# Substitutions in a minibinder against a gamma-butyrobetaine hydroxylase-like domain

The target was a gamma-butyrobetaine hydroxylase-like N-terminal domain-containing protein from Pseudomonadota, possibly represented here by a single domain. Its binding site consisted mainly of β-strands, and the binder was an 88-residue minibinder.

Target sequence: MTKTGIPIPTAIKLHQKSQQLEVTFPGNSYLLPYEYLRVFSPSAEVRGHGNQEMTLIGGKKNVQITDIEAVGRYAIKLTFDDGHDSGLYTWQTLYELGRDYQTNWHQYLKRLEAAGLARSNDTSVKTFHPKHRD

Starting binder: NLLPVYDVQMEIYMERLNEEIIERLLEIARELAEELGAEPLVIAGDGWFKVIFRFEAEDSEDAEEISEELKRRFERRLRELLRELEAQ

Predicted structure:
């Protein structure tokens, strides 16, 4: 446990066949799809700054992780086969992504549908502003 | 009050790496970390794993001694595990 009560993982496993990252914390483990990690990357490119909406990215259904590097005491850096390597996944970020997977993924799929994007094509990146009319 | 933090990493390629072996490696890493006052992390993929030990030391000379002891003990435990697996 960190000073703030965030769990410290004891193992991280790359499951290349199922395209999932397994993060084992004391007492539980999360299986995080590579696609999920990619489209929710904690990078400025994806997360934006301030009140900016997260960038909506499709076409990452089959993305692979090609490298993983421990950074500092409390994070890993993931390199994806599309060249994205700017996300620093802290233990807190990994824990939150695992905890909130169902909610985050459901909302992501709704955003993809509304934008006319698919998970499995080479769709360009879009950033949406909410419409005035509902 | 705060000592510098160091790490030592070992990367091993193992063609027949499976979940059982990874769990044995985790156990080895935890035991050695406890013995030498370190924090362990195992990262594993298809046919490879990496063990990272993080620890506090007074200076780089002390850190090198701890690193060499962690490496020596982990390599010994790994050889013992590999011999056990070959005997099966």
């Amino acid at each position: 446990m960190t000073k703030t009560g965030i769990p410290i993982p004891t193992a991280i496993k790359l499951h290349q066949k199922s395209q999932q990252l397994e993060v084992t914390f004391p007492g539980n483990s999360y299986l995080l799809p590579y696609e999920y990690l990619r489209v929710f990357s904690p990078s400025a490119e994806v997360r934006g700054h301030g009140n900016q909406e997260m960038t909506l990215i499709g076409g990452k259904k089959n993305v692979q992780i090609t490298d993983i590097e421990a950074v500092g005491r409390y994070a890993i850096k993931l390199t994806f086969d599309d060249g994205h390597d700017s996300g620093l996944y802290t233990w807190q970020t990994l824990y939150e992504l695992g905890r909130d997977y169902q909610t985050n993924w459901h909302q992501y799929l709704k955003r993809l549908e509304a934008a006319g994007l698919a998970r499995s094509n080479d769709t360009s990146v879009k950033t949406f502003h909410p419409k005035h009319r509902d | 009050n705060l000592l510098p933090v160091y790490d030592v990493q070992m990367e091993i390629y193992m063609e027949r790496l499976n979940e059982e072996i990874i769990e044995r490696l985790l156990e080895i890493a935890r035991e050695l970390a406890e013995e030498l006052g370190a924090e362990p992390l195992v990262i594993a993929g298809d046919g490879w794993f990496k063990v990272i030990f993080r620890f506090e030391a007074e200076d780089s000379e002390d850190a090198e001694e701890i690193s060499e002891e962690l490496k020596r003990r982990f390599e010994r435990r790994l050889r013992e595990l590999l011999r056990e697996l070959e005997a099966q």

At the start, binder strand 2 paired with the target through backbone hydrogen bonds from V42 and A44 to target T10, I12 and L14. Binder L41, I43 and W48 covered a largely nonpolar surface that included target I12, I68 and W91. Binder helix 1 faced target K13, while binder V5 and R54 met the target loop carrying R73.

All structures, and every gain or loss described here, were computational estimates rather than measurements. Each trial was built on, and compared with, the best design so far, called the parent.

## 1. A44E

A44E gave a far lower predicted affinity. Binder A44 had hydrogen-bonded through its backbone to target I12 and L14, but the variant could not be placed reliably. A long, charged side chain may have been hard to accommodate beside the paired strands.

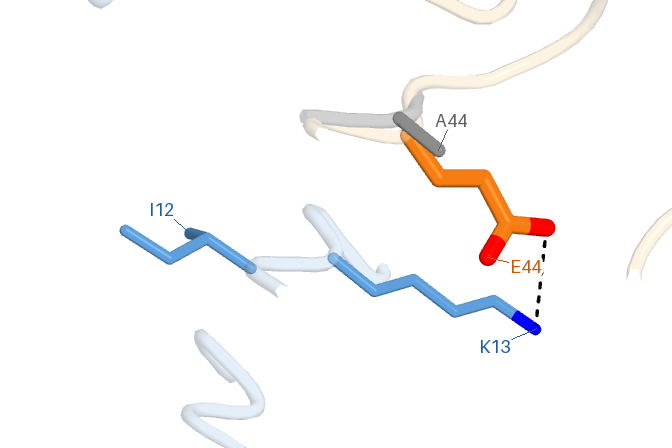
Binder A44E, with the old side chain in gray, the new one in orange, and target I12 and K13 in blue. The close-ups each come from a single predicted structure, whose polar contacts are dashed; a bond that most other predictions lack is treated as absent in the text.

## 2. A44R

A44R scored far below the parent. Again, no dependable binding arrangement emerged. Since opposite charges fared alike, the likelier problem was size, or the cost of shielding either charge from water.

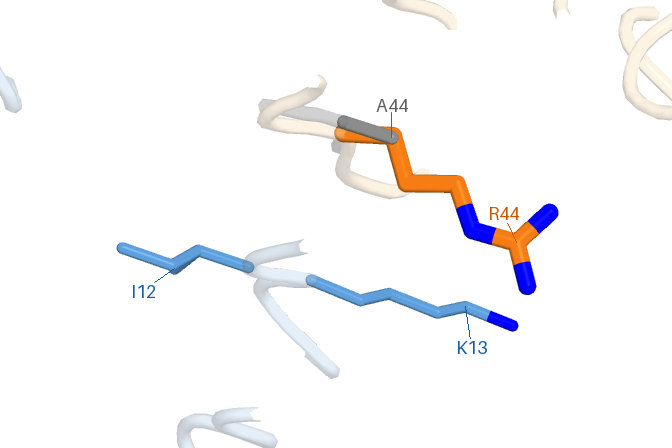
Binder A44R beside target I12 and K13.

## 3. Y6F/G45K

Y6F/G45K had a higher predicted affinity and became the parent. On binder strand 1, neither Y6 nor F6 made lasting contact with the target. On strand 2, G45 had only grazed target L14, whereas K45 packed against it, plausibly using the hydrocarbon part of lysine.

Binder L41 and V42 gained packing with target P9 and A11, respectively, while binder I22, D46 and W48 lost theirs with target K13, Q16 and L14. The positive charge of binder R54 also came near that of target R73. The K45 contact could explain the gain, but neither substitution was tested alone.

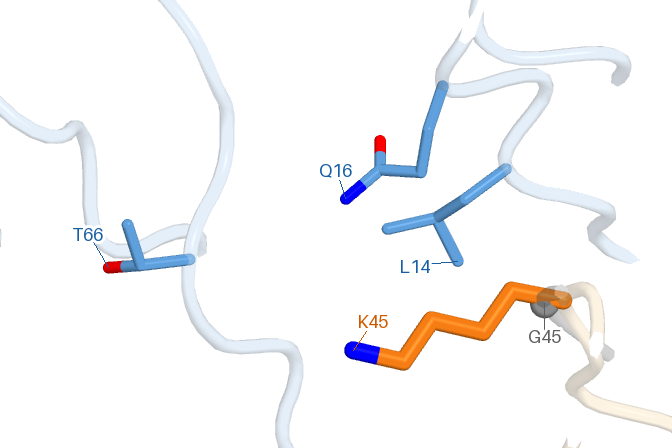
Binder G45K with target L14, Q16 and T66.

## 4. E23D/I43R

With E23D/I43R, predicted affinity was much lower. Binder E23, on helix 1, had formed a salt bridge with target K13, and I43, on strand 2, had rested against target I68. Neither replacement held a contact, and the binder sat differently. Shortening the acid and bringing a charge to a nonpolar patch could each have contributed.

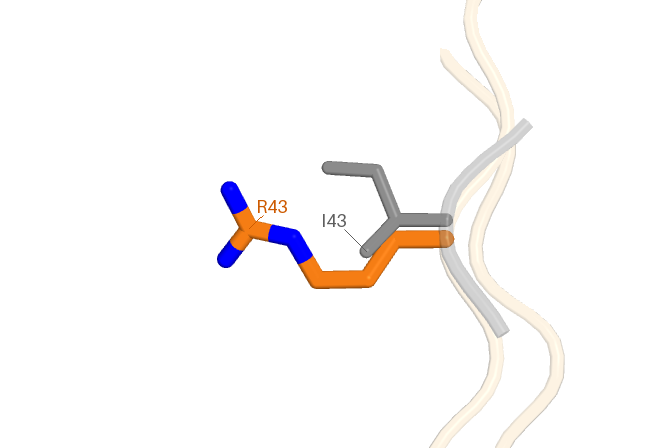
Binder I43R, with the parent overlaid on the new pose and no target residue near enough to draw.

## 5. R54T

R54T scored far above the parent and was carried forward with Y6F/G45K. Binder R54, on strand 3, had packed against target R73 and hydrogen-bonded to its backbone, but this held like charges together. The short, neutral threonine only brushed R73. Relief of that repulsion probably outweighed the contacts given up.

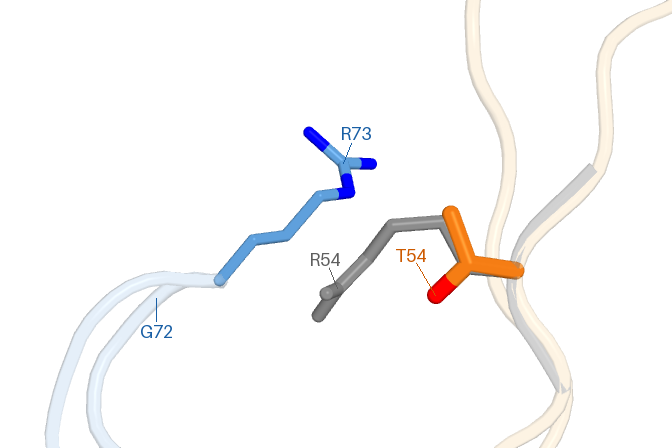
Binder R54T near target G72 and R73.

## 6. P40L/A44F

Predicted affinity was far lower for P40L/A44F. In the parent's strand 2, P40 had lightly touched target P9 and T10, while A44 paired with target I12 and L14. The variant yielded no reliable complex. Bulk at 44 was a reasonable suspect, although removing proline could also have altered the strand's shape.

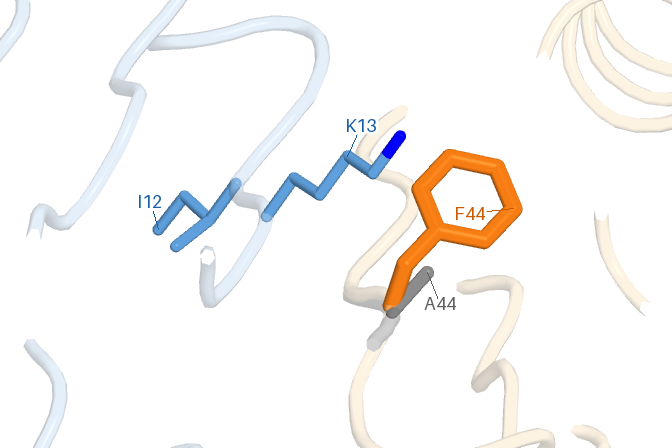
Binder A44F beside target I12 and K13.

## 7. I43V

I43V scored below the parent. Binder V43 still packed against target I68, so no lost partner explained the decline. Valine is one carbon smaller than isoleucine and may have filled the nonpolar patch less completely.

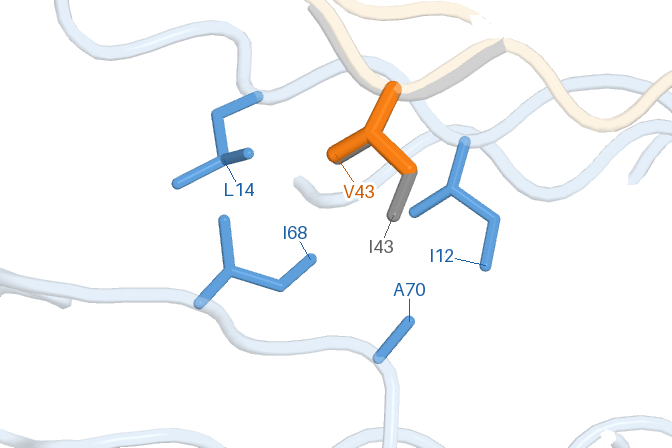
Binder I43V among target I12, L14, I68 and A70.

## 8. V42L/I43K

V42L/I43K left predicted affinity much lower. Binder V42 had paired with the backbone of target T10 and I12 and packed against A11, while binder I43 met target I68. The variant had no well-defined placement. As with arginine in trial 4, charge at 43 may have suited the nonpolar surface poorly, though V42L could have shared the blame.

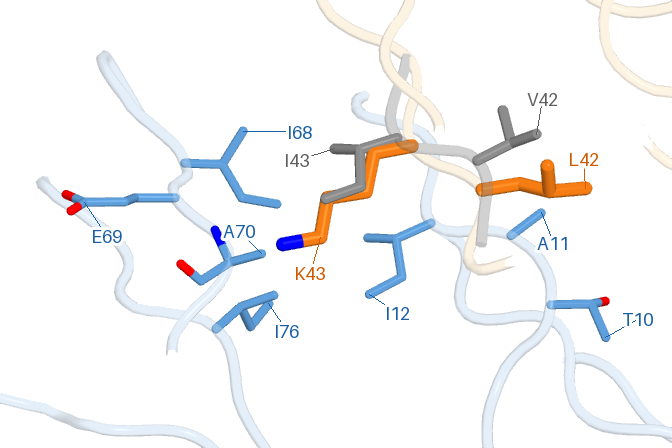
Binder V42L/I43K overlaid on the parent's pose, with target residues including T10, A11, I12 and I68.

## 9. E23Y

The E23Y variant scored far below the parent. The salt bridge from binder E23 to target K13 disappeared, and tyrosine found no stable contact in its place. This suggested that a polar partner for K13 was valuable.

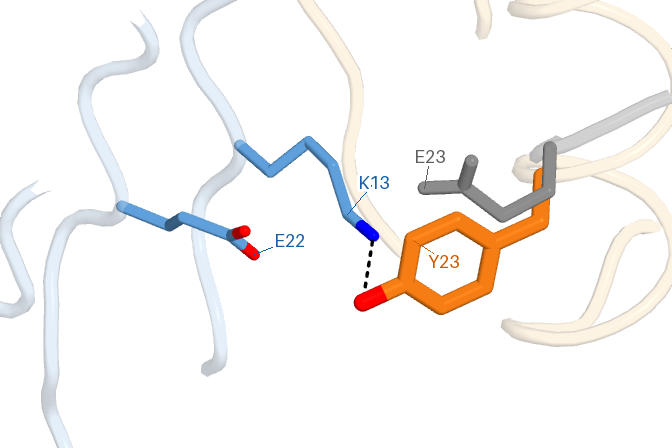
Binder E23Y with target K13 and E22.

## 10. I43M/A44S

For I43M/A44S, predicted affinity was lower. Binder M43 kept the contact with target I68 and also reached A70, S44 preserved the backbone pairing, and binder L26 gained packing with target A11. These contacts did not explain the loss. Methionine's flexibility or serine's polar hydroxyl may have carried a cost.

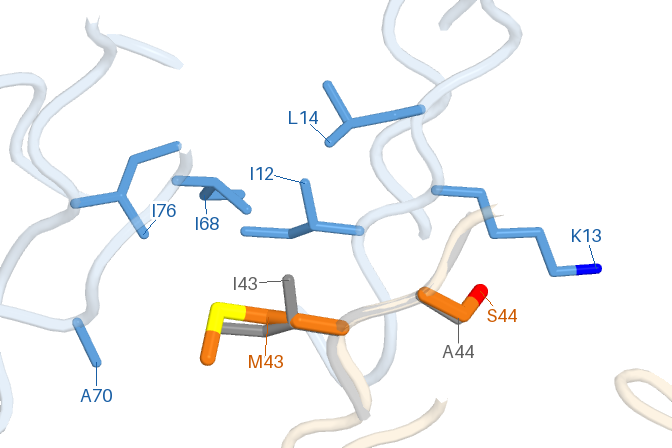
Binder I43M/A44S with target residues including I12, L14, I68 and A70.

## 11. I22W/I43V

I22W/I43V came in far below the parent. Binder I22, on helix 1, had only skimmed target K13, and I43 had packed against target I68; the variant could not be positioned with confidence. Because I43V alone had cost less, the bulky tryptophan probably added to the damage in this combination.

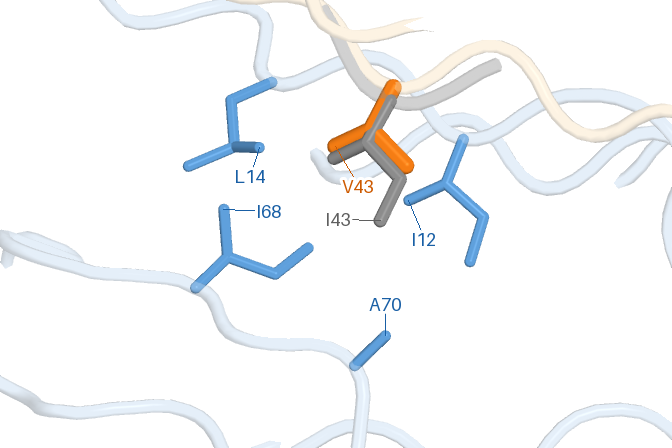
Binder I43V with target I12, L14, I68 and A70.

## 12. D7I

D7I brought a much lower predicted affinity. In the parent, D7 on binder strand 1 formed a salt bridge with target R73. Isoleucine packed against that arginine but could not complement its charge, and binder V5 lost its backbone hydrogen bond to R73. Together with R54T, this suggested that electrostatics mattered more than packing at this loop.

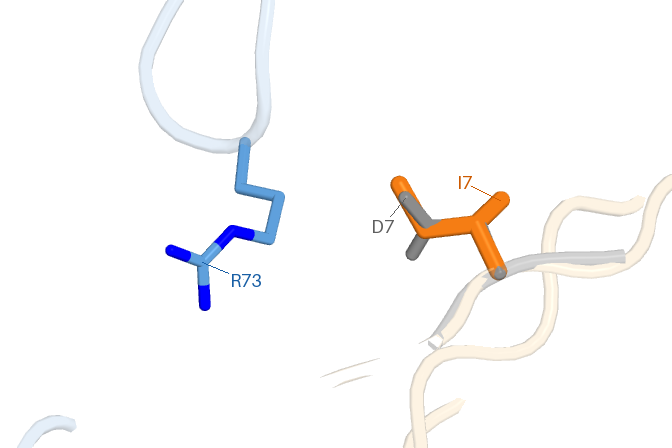
Binder D7I beside target R73.

## 13. I22W/A44Y

The pair I22W/A44Y scored far below the parent. Binder W22 packed against target A11 and K13, while Y44 kept the backbone pairing and also leaned on K13. Binder L26 gained contact with target A11, and binder K45 packed against target T66 and hydrogen-bonded to its backbone.

However, binder E23 lost its salt bridge to target K13, and binder W48 left target I68. A large residue could therefore fit at 44, but the added rings may have crowded K13 and displaced more useful interactions.

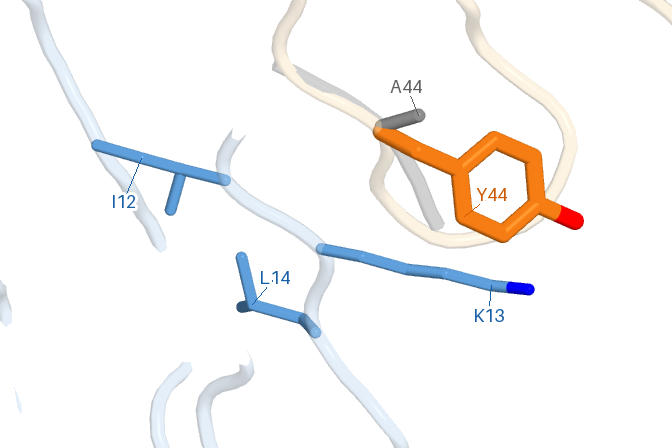
Binder A44Y with target I12, K13 and L14.

## 14. P40M/L41A

Predicted affinity was far lower after P40M/L41A. Binder L41, on strand 2, had nestled against target P9, T10, I12 and W91, whereas P40 was peripheral. Neither new residue held a contact, and the binding arrangement changed. Loss of leucine's nonpolar bulk seemed the likelier cause, although this trial did not isolate it.

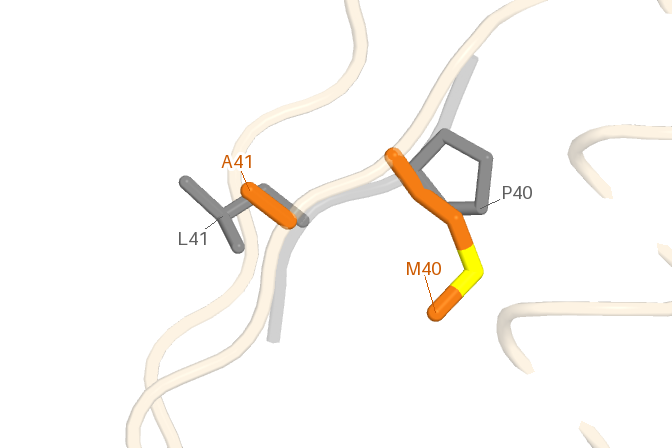
Binder P40M/L41A, with the parent overlaid on the new pose and no target residue close enough to show.

## 15. L41H

L41H scored far below the parent. The binder shifted, and histidine retained none of leucine's packing around target I12 and W91. Its flat, polar ring was probably a poor match for that hydrophobic surface.

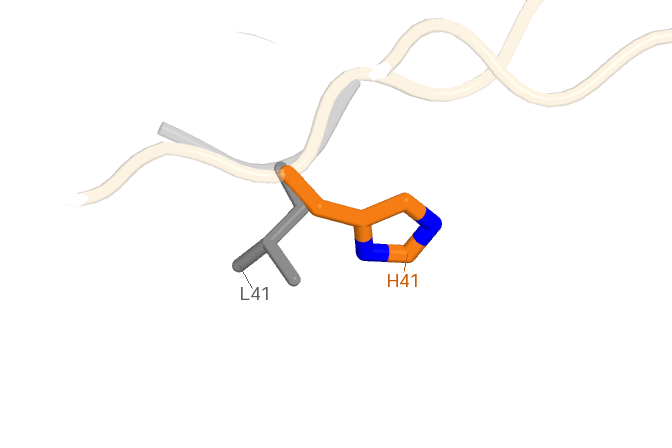
Binder L41H, with the parent superimposed on the new pose and no target residue within drawing range.

## 16. L26Q/I43L

L26Q/I43L gave a higher predicted affinity and became the parent. On binder helix 1, L26 had made only glancing contact with target A11; Q26 packed against it and hydrogen-bonded to target K13. At binder position 43, packing moved from target I68 to I12.

Binder E23 lost its salt bridge to K13, but unlike in trial 9, the lysine gained another polar partner. That exchange, a better fit from leucine's different branching, or both could explain the improvement.

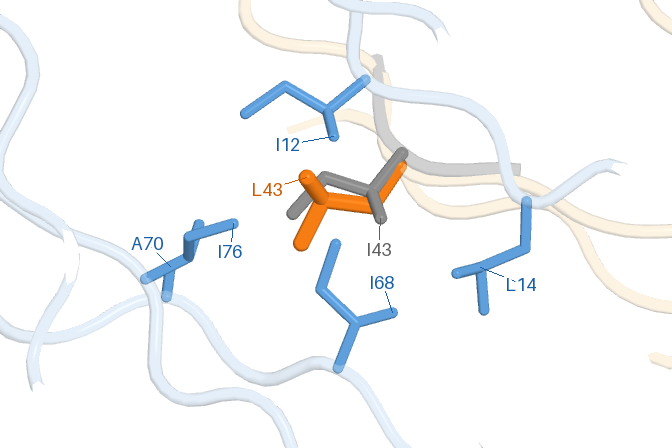
Binder I43L among target I12, L14, I68, A70 and I76.

## 17. L41N

With L41N, predicted affinity was far lower. Binder N41 lost leucine's contacts with target P9, T10, I12 and W91, and the binder settled differently. Asparagine resembles leucine in outline but is polar, which pointed to hydrophobicity as the requirement here.

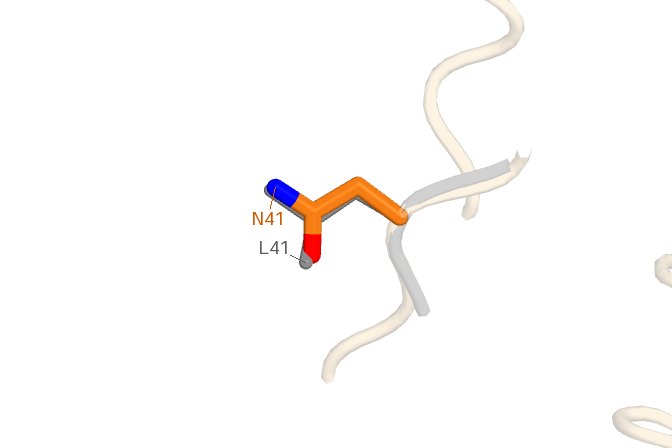
Binder L41N, with the parent overlaid on the new pose and no target residue near enough to appear.

## The best design

The best design came from trial 16 and carried Y6F/L26Q/I43L/G45K/R54T. It scored far above the starting binder, and its interface was predicted with confidence.

Final binder: NLLPVFDVQMEIYMERLNEEIIERLQEIARELAEELGAEPLVLAKDGWFKVIFTFEAEDSEDAEEISEELKRRFERRLRELLRELEAQ

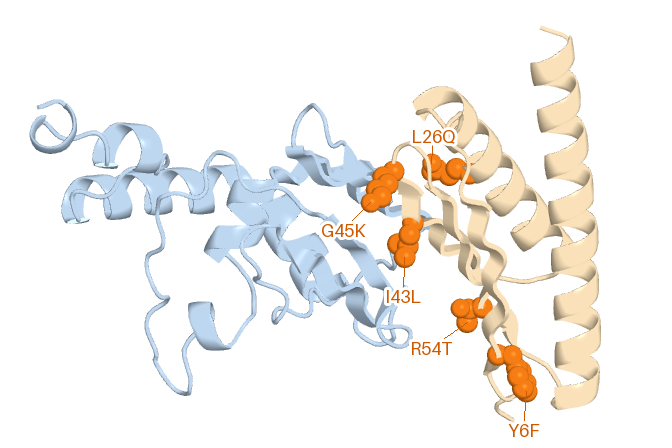
The final complex, with the target in pale blue, the binder in pale orange, and side chains that differ from the start as orange spheres.

## What this target wants from a binder

The predictions favored a binder strand paired with target T10, I12 and L14 through V42 and A44. Alanine did best at 44, where either charge was very costly; aromatics and serine also scored lower, though only tested in pairs. Binder 41 called for leucine against target P9, I12 and W91, with polar replacements best avoided. Position 43 favored leucine or isoleucine over valine, and variants with a positive charge there fared much worse. Binder K45 and W48 completed the packing against target L14 and I68.

Around this core, the predictions favored polar partners for the target's basic residues. Target K13 was served by binder E23 or Q26, and variants with tryptophan at nearby binder position 22 did poorly. Target R73 was best met by an acid at binder 7, a backbone hydrogen bond with binder V5, and a small, neutral residue at binder 54 in place of a competing positive charge.